The target is a cyclophilin-like protein from Cohaesibacter, possibly a single domain of it.

Target sequence: MLVIASVGTSGAKAEEGKTKAMATETRITLTIKGTVINAVLNDSKTAKDLLDRLPLTLQLQGYEFDFCGVMPEGLAYKESDATTGWKNGDIAFGPGANWFTILYGGEEQSGDSGPLVKFGRISDPLSRLDALPRSISVTLAKAD

Starting nanobody, numbered sequentially along the chain: EVQLVESGGGLVQAGGSLRLSCVASGIDLLSNMMAWYRQPPGNERDWVATIQNDVTGYADSVKGRFTVSRDNAKNTLYLQMNSLEPEDTATYYCWDKSNNIWGQGTLVTVSS

The two are predicted to dock like this:
């Protein structure tokens, strides 16, 4: 049984209010050496905060279910957007450890994990992640 | 077998300092994401600090007072805690993401 570390709101940024808009998605690219992987971000507060920081390079490590890396400064989020469960392909922020994560596995078990803010997803086939090394430097940028 | 063993907790007066250690066996800390969490008496476990390679992150309540670091040669994760406050009283745990393994915890009590 995979147990994710306890996730609370301590030290995480949270903001009152809830507005959810699913009508607009913003295309981004994830570039790892010569490989370009397509993704989309939703219109959440978290997605908008990330977009304001692009282009951004993150160091990610591959784990059983995700590529994950620490963000020195966490992303803004609405508390109600931090929910349990994910779908494979989700791009998420973990307030309980300041994670940027690309989730490629474990969706059947994801309900047992602490909440994540899902704010985007990979739009290419996930098999494209299989060829990547376990330690990657990913540059995120707005697409054309 | 993978184990994490915390040490360095104790009773300290407000304003004081402690350095916690987490010794790992059965794993190489070099590229792993590791974190410190704490559980105040009667409360849920809260995130304190995370380190992955040279990148660190901190909870707002400890930023500027606590420093996470590691010594890969000793396979040891550290938490330097300065300017301690009574609200820092908790059992402190280290955690390794790769194996999803927790240490047993070390108690820190900060008296006023």
């Amino acid at each position: 049984m995979l147990v994710i570390a306890s996730v609370g709101t301590s030290g995480a940024k949270a903001e009152e209010g809830k507005t959810k808009a699913m009508a607009t998605e913003t295309r981004i690219t994830l570039t790892i050496k010569g490989t370009v992987i397509n993704a989309v971000l939703n219109d959440s507060k978290t997605a908008k905060d990330l977009l304001d920081r692009l282009p951004l390079t993150l160091q990610l490590q591959g784990y059983e279910f995700d590529f994950c890396g620490v963000m020195p400064e966490g992303l803004a989020y609405k508390e109600s957007d931090a929910t349990t469960g994910w779908k494979n392909g989700d791009i998420a922020f973990g307030p309980g450890a300041n994670w940027f994560t690309i989730l490629y596995g474990g969706e059947e078990q994801s309900g047992d994990s602490g909440p994540l803010v899902k704010f985007g997803r990979i739009s290419d086939p996930l098999s494209r992640l299989d060829a990547l090394p376990r330690s990657i430097s990913v540059t995120l940028a707005k697409a054309d | 077998e993978v184990q994490l063993v915390e040490s360095g907790g104790g009773l300290v007066q407000a304003g004081g300092s402690l350095r916690l250690s987490c010794v790992a066996s059965g794993i190489d800390l070099l590229s792993n994401m590791m974190a410190w969490y704490r559980q105040p008496p009667g409360n849920e476990r809260d995130w304190v600090a995370t380190i992955q390679n040279d990148v660190t992150g901190y909870a707002d309540s400890v930023k500027g007072r606590f420093t996470v670091s590691r010594d890969n040669a000793k396979n040891t994760l550290y938490l330097q805690m300065n300017s301690l406050e009574p609200e820092d009283t908790a059992t402190y745990y280290c955690w390794d993401k790769s194996n999803n393994i927790w240490g047993q915890g070390t108690l820190v009590t900060v008296s006023s």

All structures and binding outcomes described here come from computational prediction, not from measurement.

## Candidate 1: Asn100→Phe

With Asn100→Phe in the nanobody's CDR3, predicted affinity decreases. The asparagine has no stable contact with the target, and the phenylalanine variant cannot be placed with confidence, so the contacts offer no explanation. The starting sequence remains the working design.

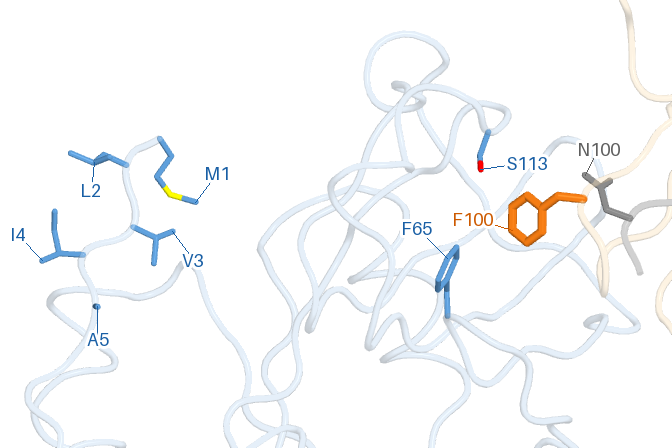
Asn100→Phe near target Val3, Ile4 and Phe65, with the old side chain in gray, the new one in orange and target residues in blue. Throughout, dashed lines are the polar contacts of just the one model drawn; the text goes by what most predictions agree on, which may be fewer bonds.

## Candidate 2: Gly57→Arg

The CDR2 replacement Gly57→Arg sharply decreases predicted affinity and is discarded. Glycine only grazes target Val70, while arginine leaves the model without a reliable binding arrangement. A long, charged side chain may not fit where there was previously none.

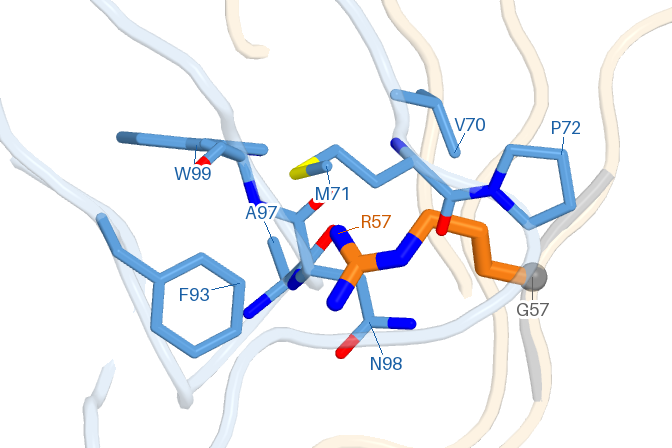
Gly57→Arg laid onto the earlier design's pose, near target Val70, Pro72 and Asn98.

## Candidate 3: Gly57→Ala

Predicted affinity increases with Gly57→Ala, and this candidate becomes the working design. Where glycine merely brushed target Val70, alanine rests against target Pro72 and Asn98. Its methyl group plausibly fills a small gap, outweighing a lost contact between binder Ser98 and target Tyr63.

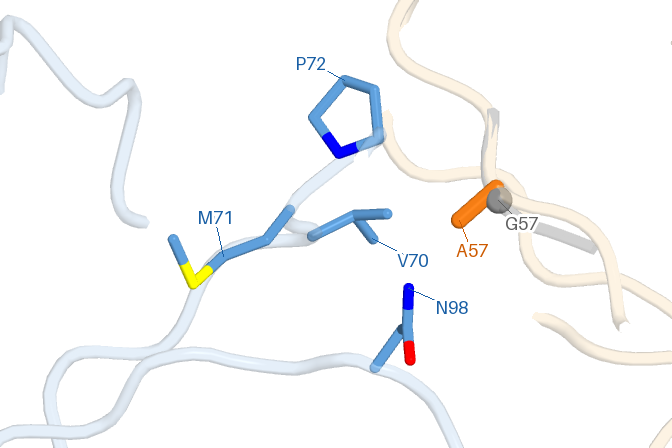
Gly57→Ala with target Val70, Met71, Pro72 and Asn98.

## Candidate 4: Trp95→Asp

Trp95→Asp, in CDR3, decreases predicted affinity and is not kept. Tryptophan lies against target Val3, Ile4 and Trp99 and hydrogen-bonds to the Val3 backbone, whereas aspartate makes no lasting contact. Binder Lys97 also loses its salt bridge to target Asp66 and its packing on target Tyr63, although binder Ser98 now engages that tyrosine. A small carboxylate seems a poor substitute for an aromatic ring on this nonpolar surface.

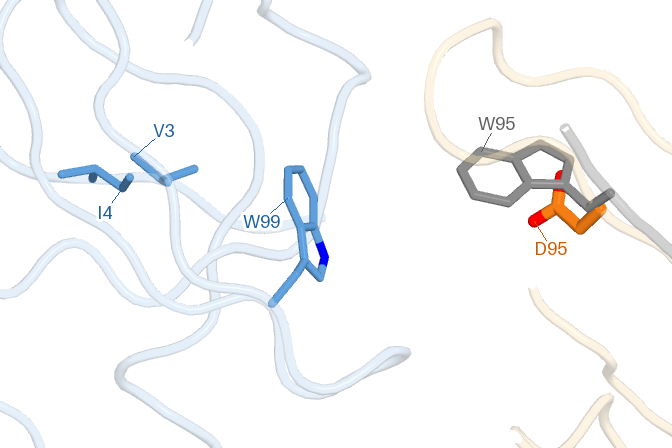
Trp95→Asp with target Val3, Ile4 and Trp99.

## Candidate 5: Lys97→Glu

A large decrease in predicted affinity follows Lys97→Glu, also in CDR3. Lysine runs along target Tyr63 and Cys68 and forms a salt bridge with target Asp66. The glutamate variant yields no dependable pose, probably because it sets a negative charge beside that aspartate. Lysine stays.

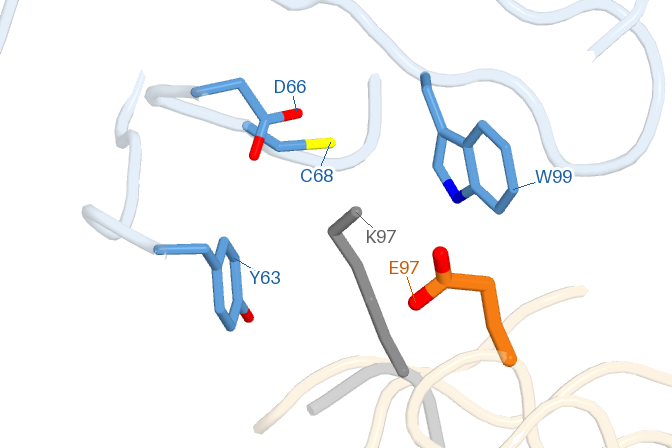
Lys97→Glu with target Tyr63, Asp66, Cys68 and Trp99.

## Candidate 6: Ala57→Leu

Ala57→Leu greatly decreases predicted affinity, so alanine is retained. Alanine fits against target Pro72 and Asn98, but with leucine the model finds no convincing complex. Since uncharged leucine fares as poorly as arginine did, size is the likelier obstacle here.

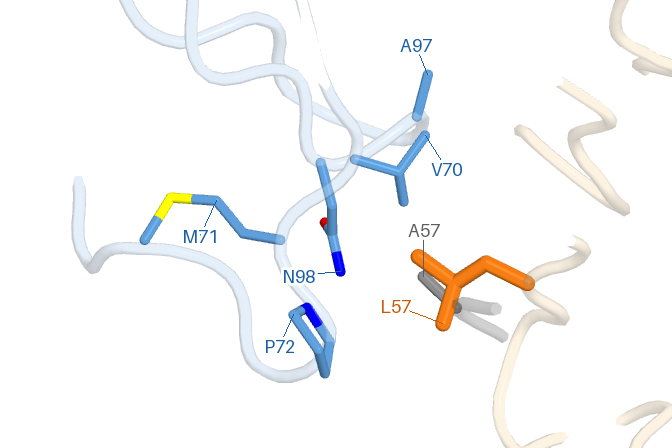
Ala57→Leu near target Val70, Pro72, Ala97 and Asn98.

## Candidate 7: Ser31→Asn

In CDR1, Ser31→Asn increases predicted affinity and joins Ala57 in the working design. Serine has no persistent partner, while the longer asparagine reaches target Gln61. Binder Tyr37 gains packing on target Gly96, as does binder Ser98 on target Tyr63. Contacts with target Val3 and Ala5 disappear, along with a hydrogen bond from binder Gln52 to the target Val70 backbone. The benefit may therefore reflect a small resettling of the interface as well as the new contact.

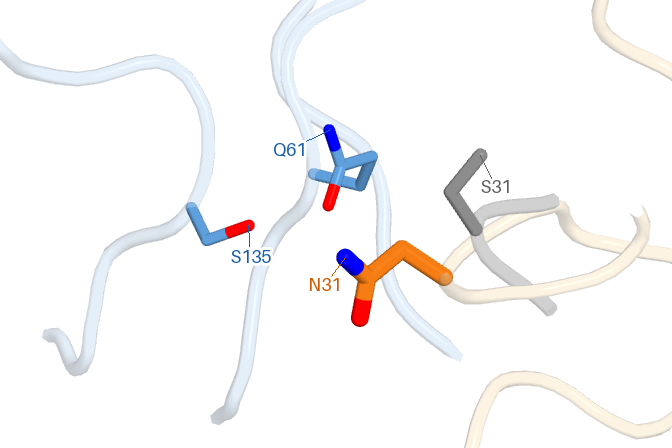
Ser31→Asn with target Gln61 and Ser135.

## Candidate 8: Met33→Leu

Predicted affinity is essentially unchanged by Met33→Leu in CDR1, and the working design keeps methionine. Both residues hydrogen-bond through their backbone to target Tyr63 and lie against target Val70 and Trp99. The shorter leucine gives up target Cys68 and Gly69, and binder Ser98 parts from target Tyr63. The shared contacts appear to be the more important ones.

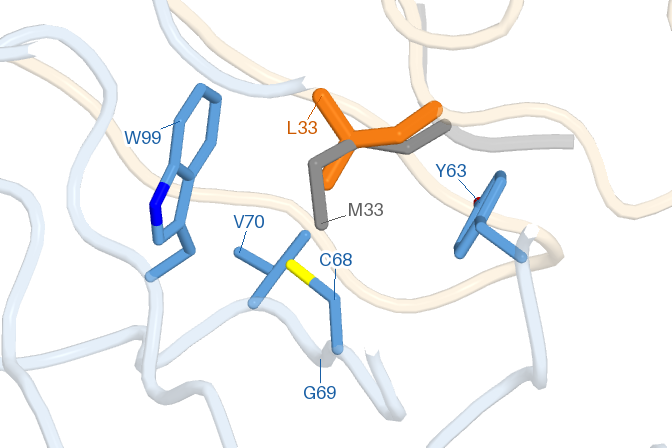
Met33→Leu with target Tyr63, Cys68, Gly69, Val70 and Trp99.

## Candidate 9: Gln52→His

For Gln52→His in CDR2, predicted affinity decreases steeply, and the replacement is dropped. Glutamine hydrogen-bonds to target Tyr63 and to the backbone of target Cys68. Histidine makes neither bond and leans on target Gln61 instead, while binder Lys97 loses its packing on target Tyr63. The rigid ring apparently cannot reproduce the reach and geometry of the flexible amide.

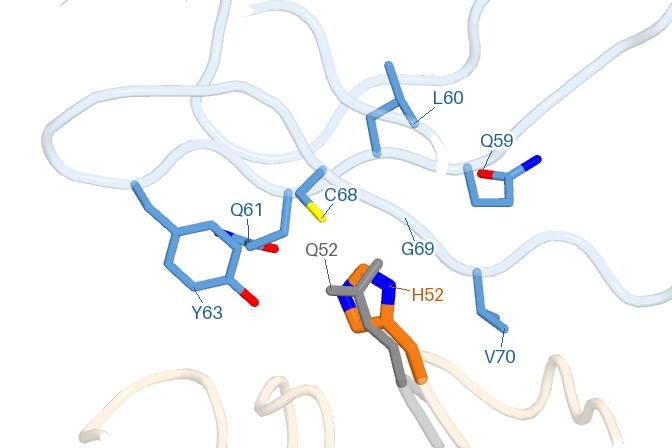
Gln52→His near target Gln61, Tyr63, Cys68 and Val70.

## Candidate 10: Thr50→Phe

Thr50→Phe, another CDR2 replacement, decreases predicted affinity by a wide margin and is set aside. Threonine touches target Val70 and hydrogen-bonds to the backbone of target Ala97. Phenylalanine is much larger and has no hydroxyl, and either difference could explain why no trustworthy pose emerges.

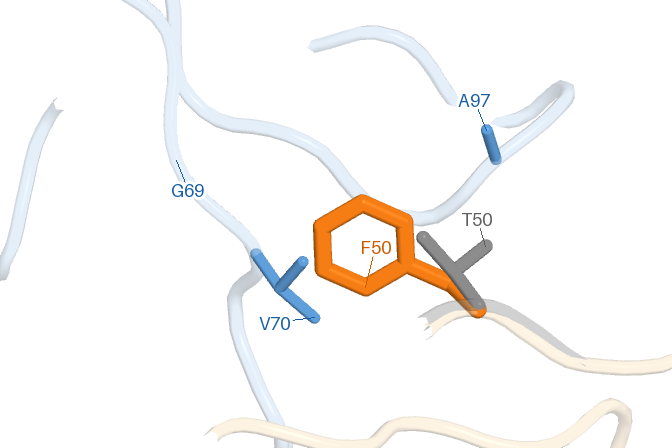
Thr50→Phe laid onto the earlier design's pose, with target Gly69, Val70 and Ala97.

## Candidate 11: Lys97→Pro

Predicted affinity decreases with Lys97→Pro, and lysine is again retained. Proline only skims target Ile4, forfeiting the salt bridge to target Asp66 and the packing on target Tyr63, Cys68 and Trp99. Binder Met33 loses its hold on target Tyr63 and Cys68, and binder Trp47 leaves target Gly96. New contacts from binder Thr50 and Gln52 do not compensate. Together with the glutamate result, this suggests that both the length and the positive charge of lysine matter, though proline may also distort the loop.

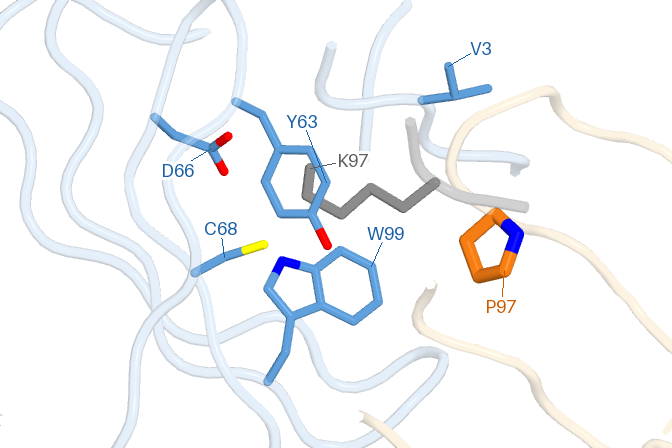
Lys97→Pro near target Tyr63, Asp66, Cys68 and Trp99.

## Candidate 12: Thr50→Leu

Thr50→Leu brings a marked decrease in predicted affinity and is not adopted. Threonine's contacts with target Val70 and Ala97 give way to an uncertain pose. The difficulty thus extends beyond aromatic rings, since leucine too adds bulk and cannot hydrogen-bond through its side chain.

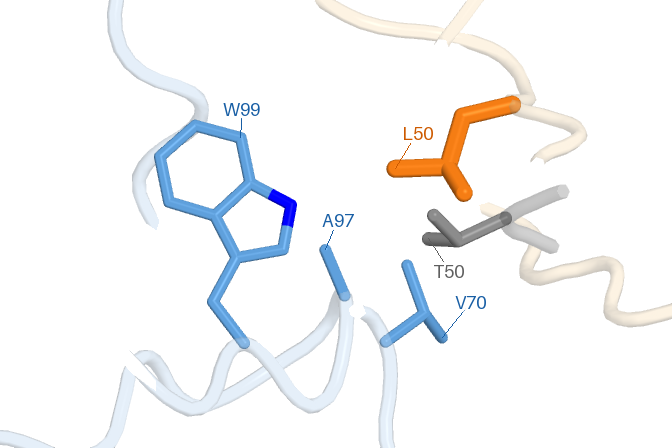
Thr50→Leu with target Val70, Ala97 and Trp99.

## Candidate 13: Thr50→Trp

With Thr50→Trp, predicted affinity decreases severely, and threonine remains. No credible arrangement replaces its fit between target Val70 and Ala97. All three replacements at this position enlarge the side chain and remove the hydroxyl, so crowding is plausible but cannot be separated from loss of the hydrogen bond.

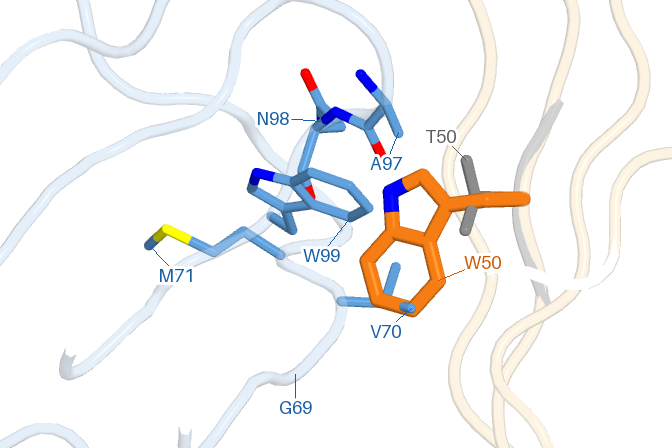
Thr50→Trp laid onto the earlier design's pose, near target Val70, Ala97, Asn98 and Trp99.

## Candidate 14: Ala57→Trp

Ala57→Trp causes a large decrease in predicted affinity, leaving the working design as it was. Alanine sits against target Pro72 and Asn98, whereas the tryptophan variant has no well-defined placement. With arginine and leucine behaving similarly, the space appears to admit a methyl group and little more.

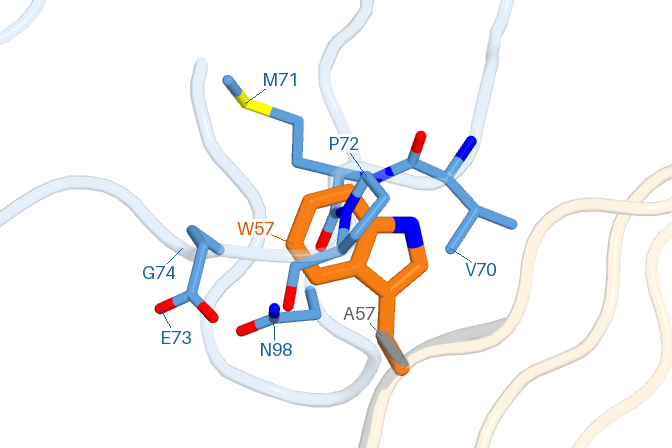
Ala57→Trp laid onto the earlier design's pose, near target Val70, Pro72, Glu73 and Asn98.

## Candidate 15: Val55→Arg

The CDR2 replacement Val55→Arg decreases predicted affinity and is not carried forward. Valine covers target Val70 and Pro72. Arginine keeps Val70 and reaches target Gln59 but abandons Pro72. Although binder Gln52 gains packing and a backbone hydrogen bond at target Val70, this nonpolar patch seems to prefer a compact hydrocarbon side chain.

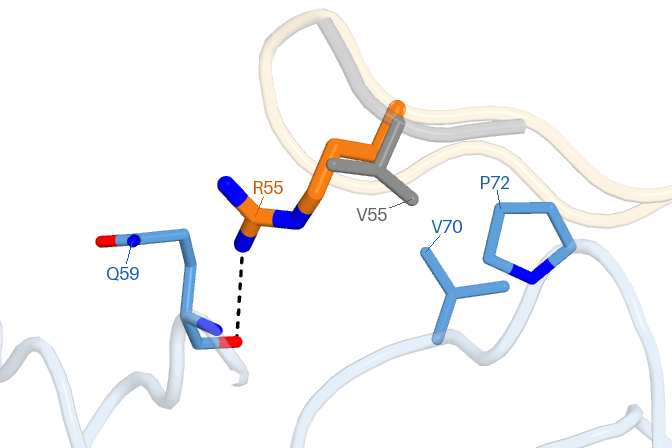
Val55→Arg with target Gln59, Val70 and Pro72.

## Candidate 16: Val55→Ile

Val55→Ile increases predicted affinity and enters the working design. Isoleucine preserves valine's contacts with target Val70 and Pro72 and extends to target Gln59, while binder Ser98 loses contact with target Tyr63. Arginine also reached Gln59, so the advantage probably lies in adding that contact while staying nonpolar and keeping Pro72 covered.

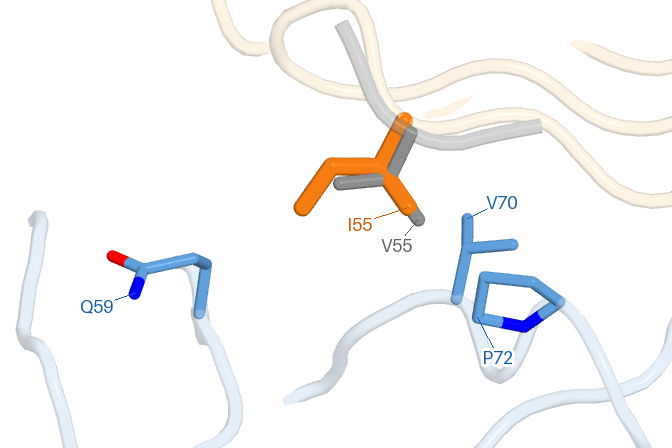
Val55→Ile with target Gln59, Val70 and Pro72.

## What the target asks of a binder

The best design carries Ser31→Asn + Val55→Ile + Gly57→Ala. Its predicted affinity is far higher than that of the starting nanobody, and its interface is modelled with confidence.

Final sequence: EVQLVESGGGLVQAGGSLRLSCVASGIDLLNNMMAWYRQPPGNERDWVATIQNDITAYADSVKGRFTVSRDNAKNTLYLQMNSLEPEDTATYYCWDKSNNIWGQGTLVTVSS

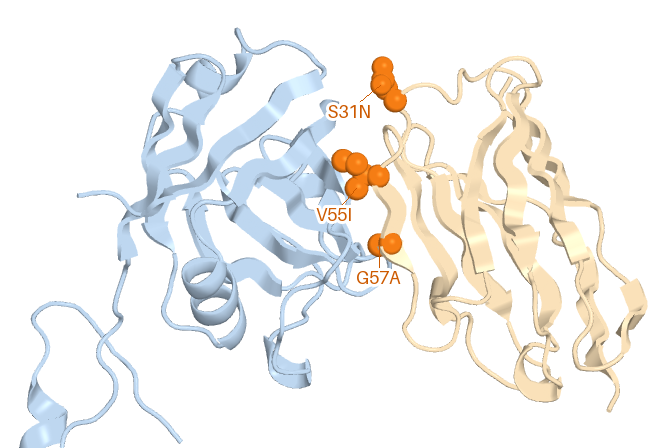
The whole final complex, with the target in pale blue, the binder in pale orange and the side chains that differ from the start as orange spheres.

Around target Val70 and Pro72, the predictions favor modest nonpolar enlargements in CDR2: isoleucine at binder position 55 and alanine at 57. Beside them, they favor the small, hydroxyl-bearing binder Thr50 for the target Ala97 backbone, and the amide of binder Gln52 for target Tyr63 and the Cys68 backbone.

Around target Trp99, they favor an aromatic residue at binder position 95 and a hydrophobic one at 33, where methionine and leucine serve about equally. Binder Lys97 supplies both a long chain for packing and a positive charge for target Asp66. Asparagine is preferred to serine at binder position 31, although its contact with target Gln61 is not a steady feature of the final model. Binder framework residues Tyr37 and Trp47 meet the target's Gly96 to Asn98 stretch, but were never varied.

The predictions argue most strongly against bulky side chains at binder positions 50 and 57, histidine at 52 and a negative charge at 97. They also disfavor arginine at 55, aspartate at 95, proline at 97 and phenylalanine at 100. Overall, they favor adding only a few atoms at a time while preserving the hydrogen bonds to target Tyr63, Cys68 and Ala97 and the salt bridge to target Asp66.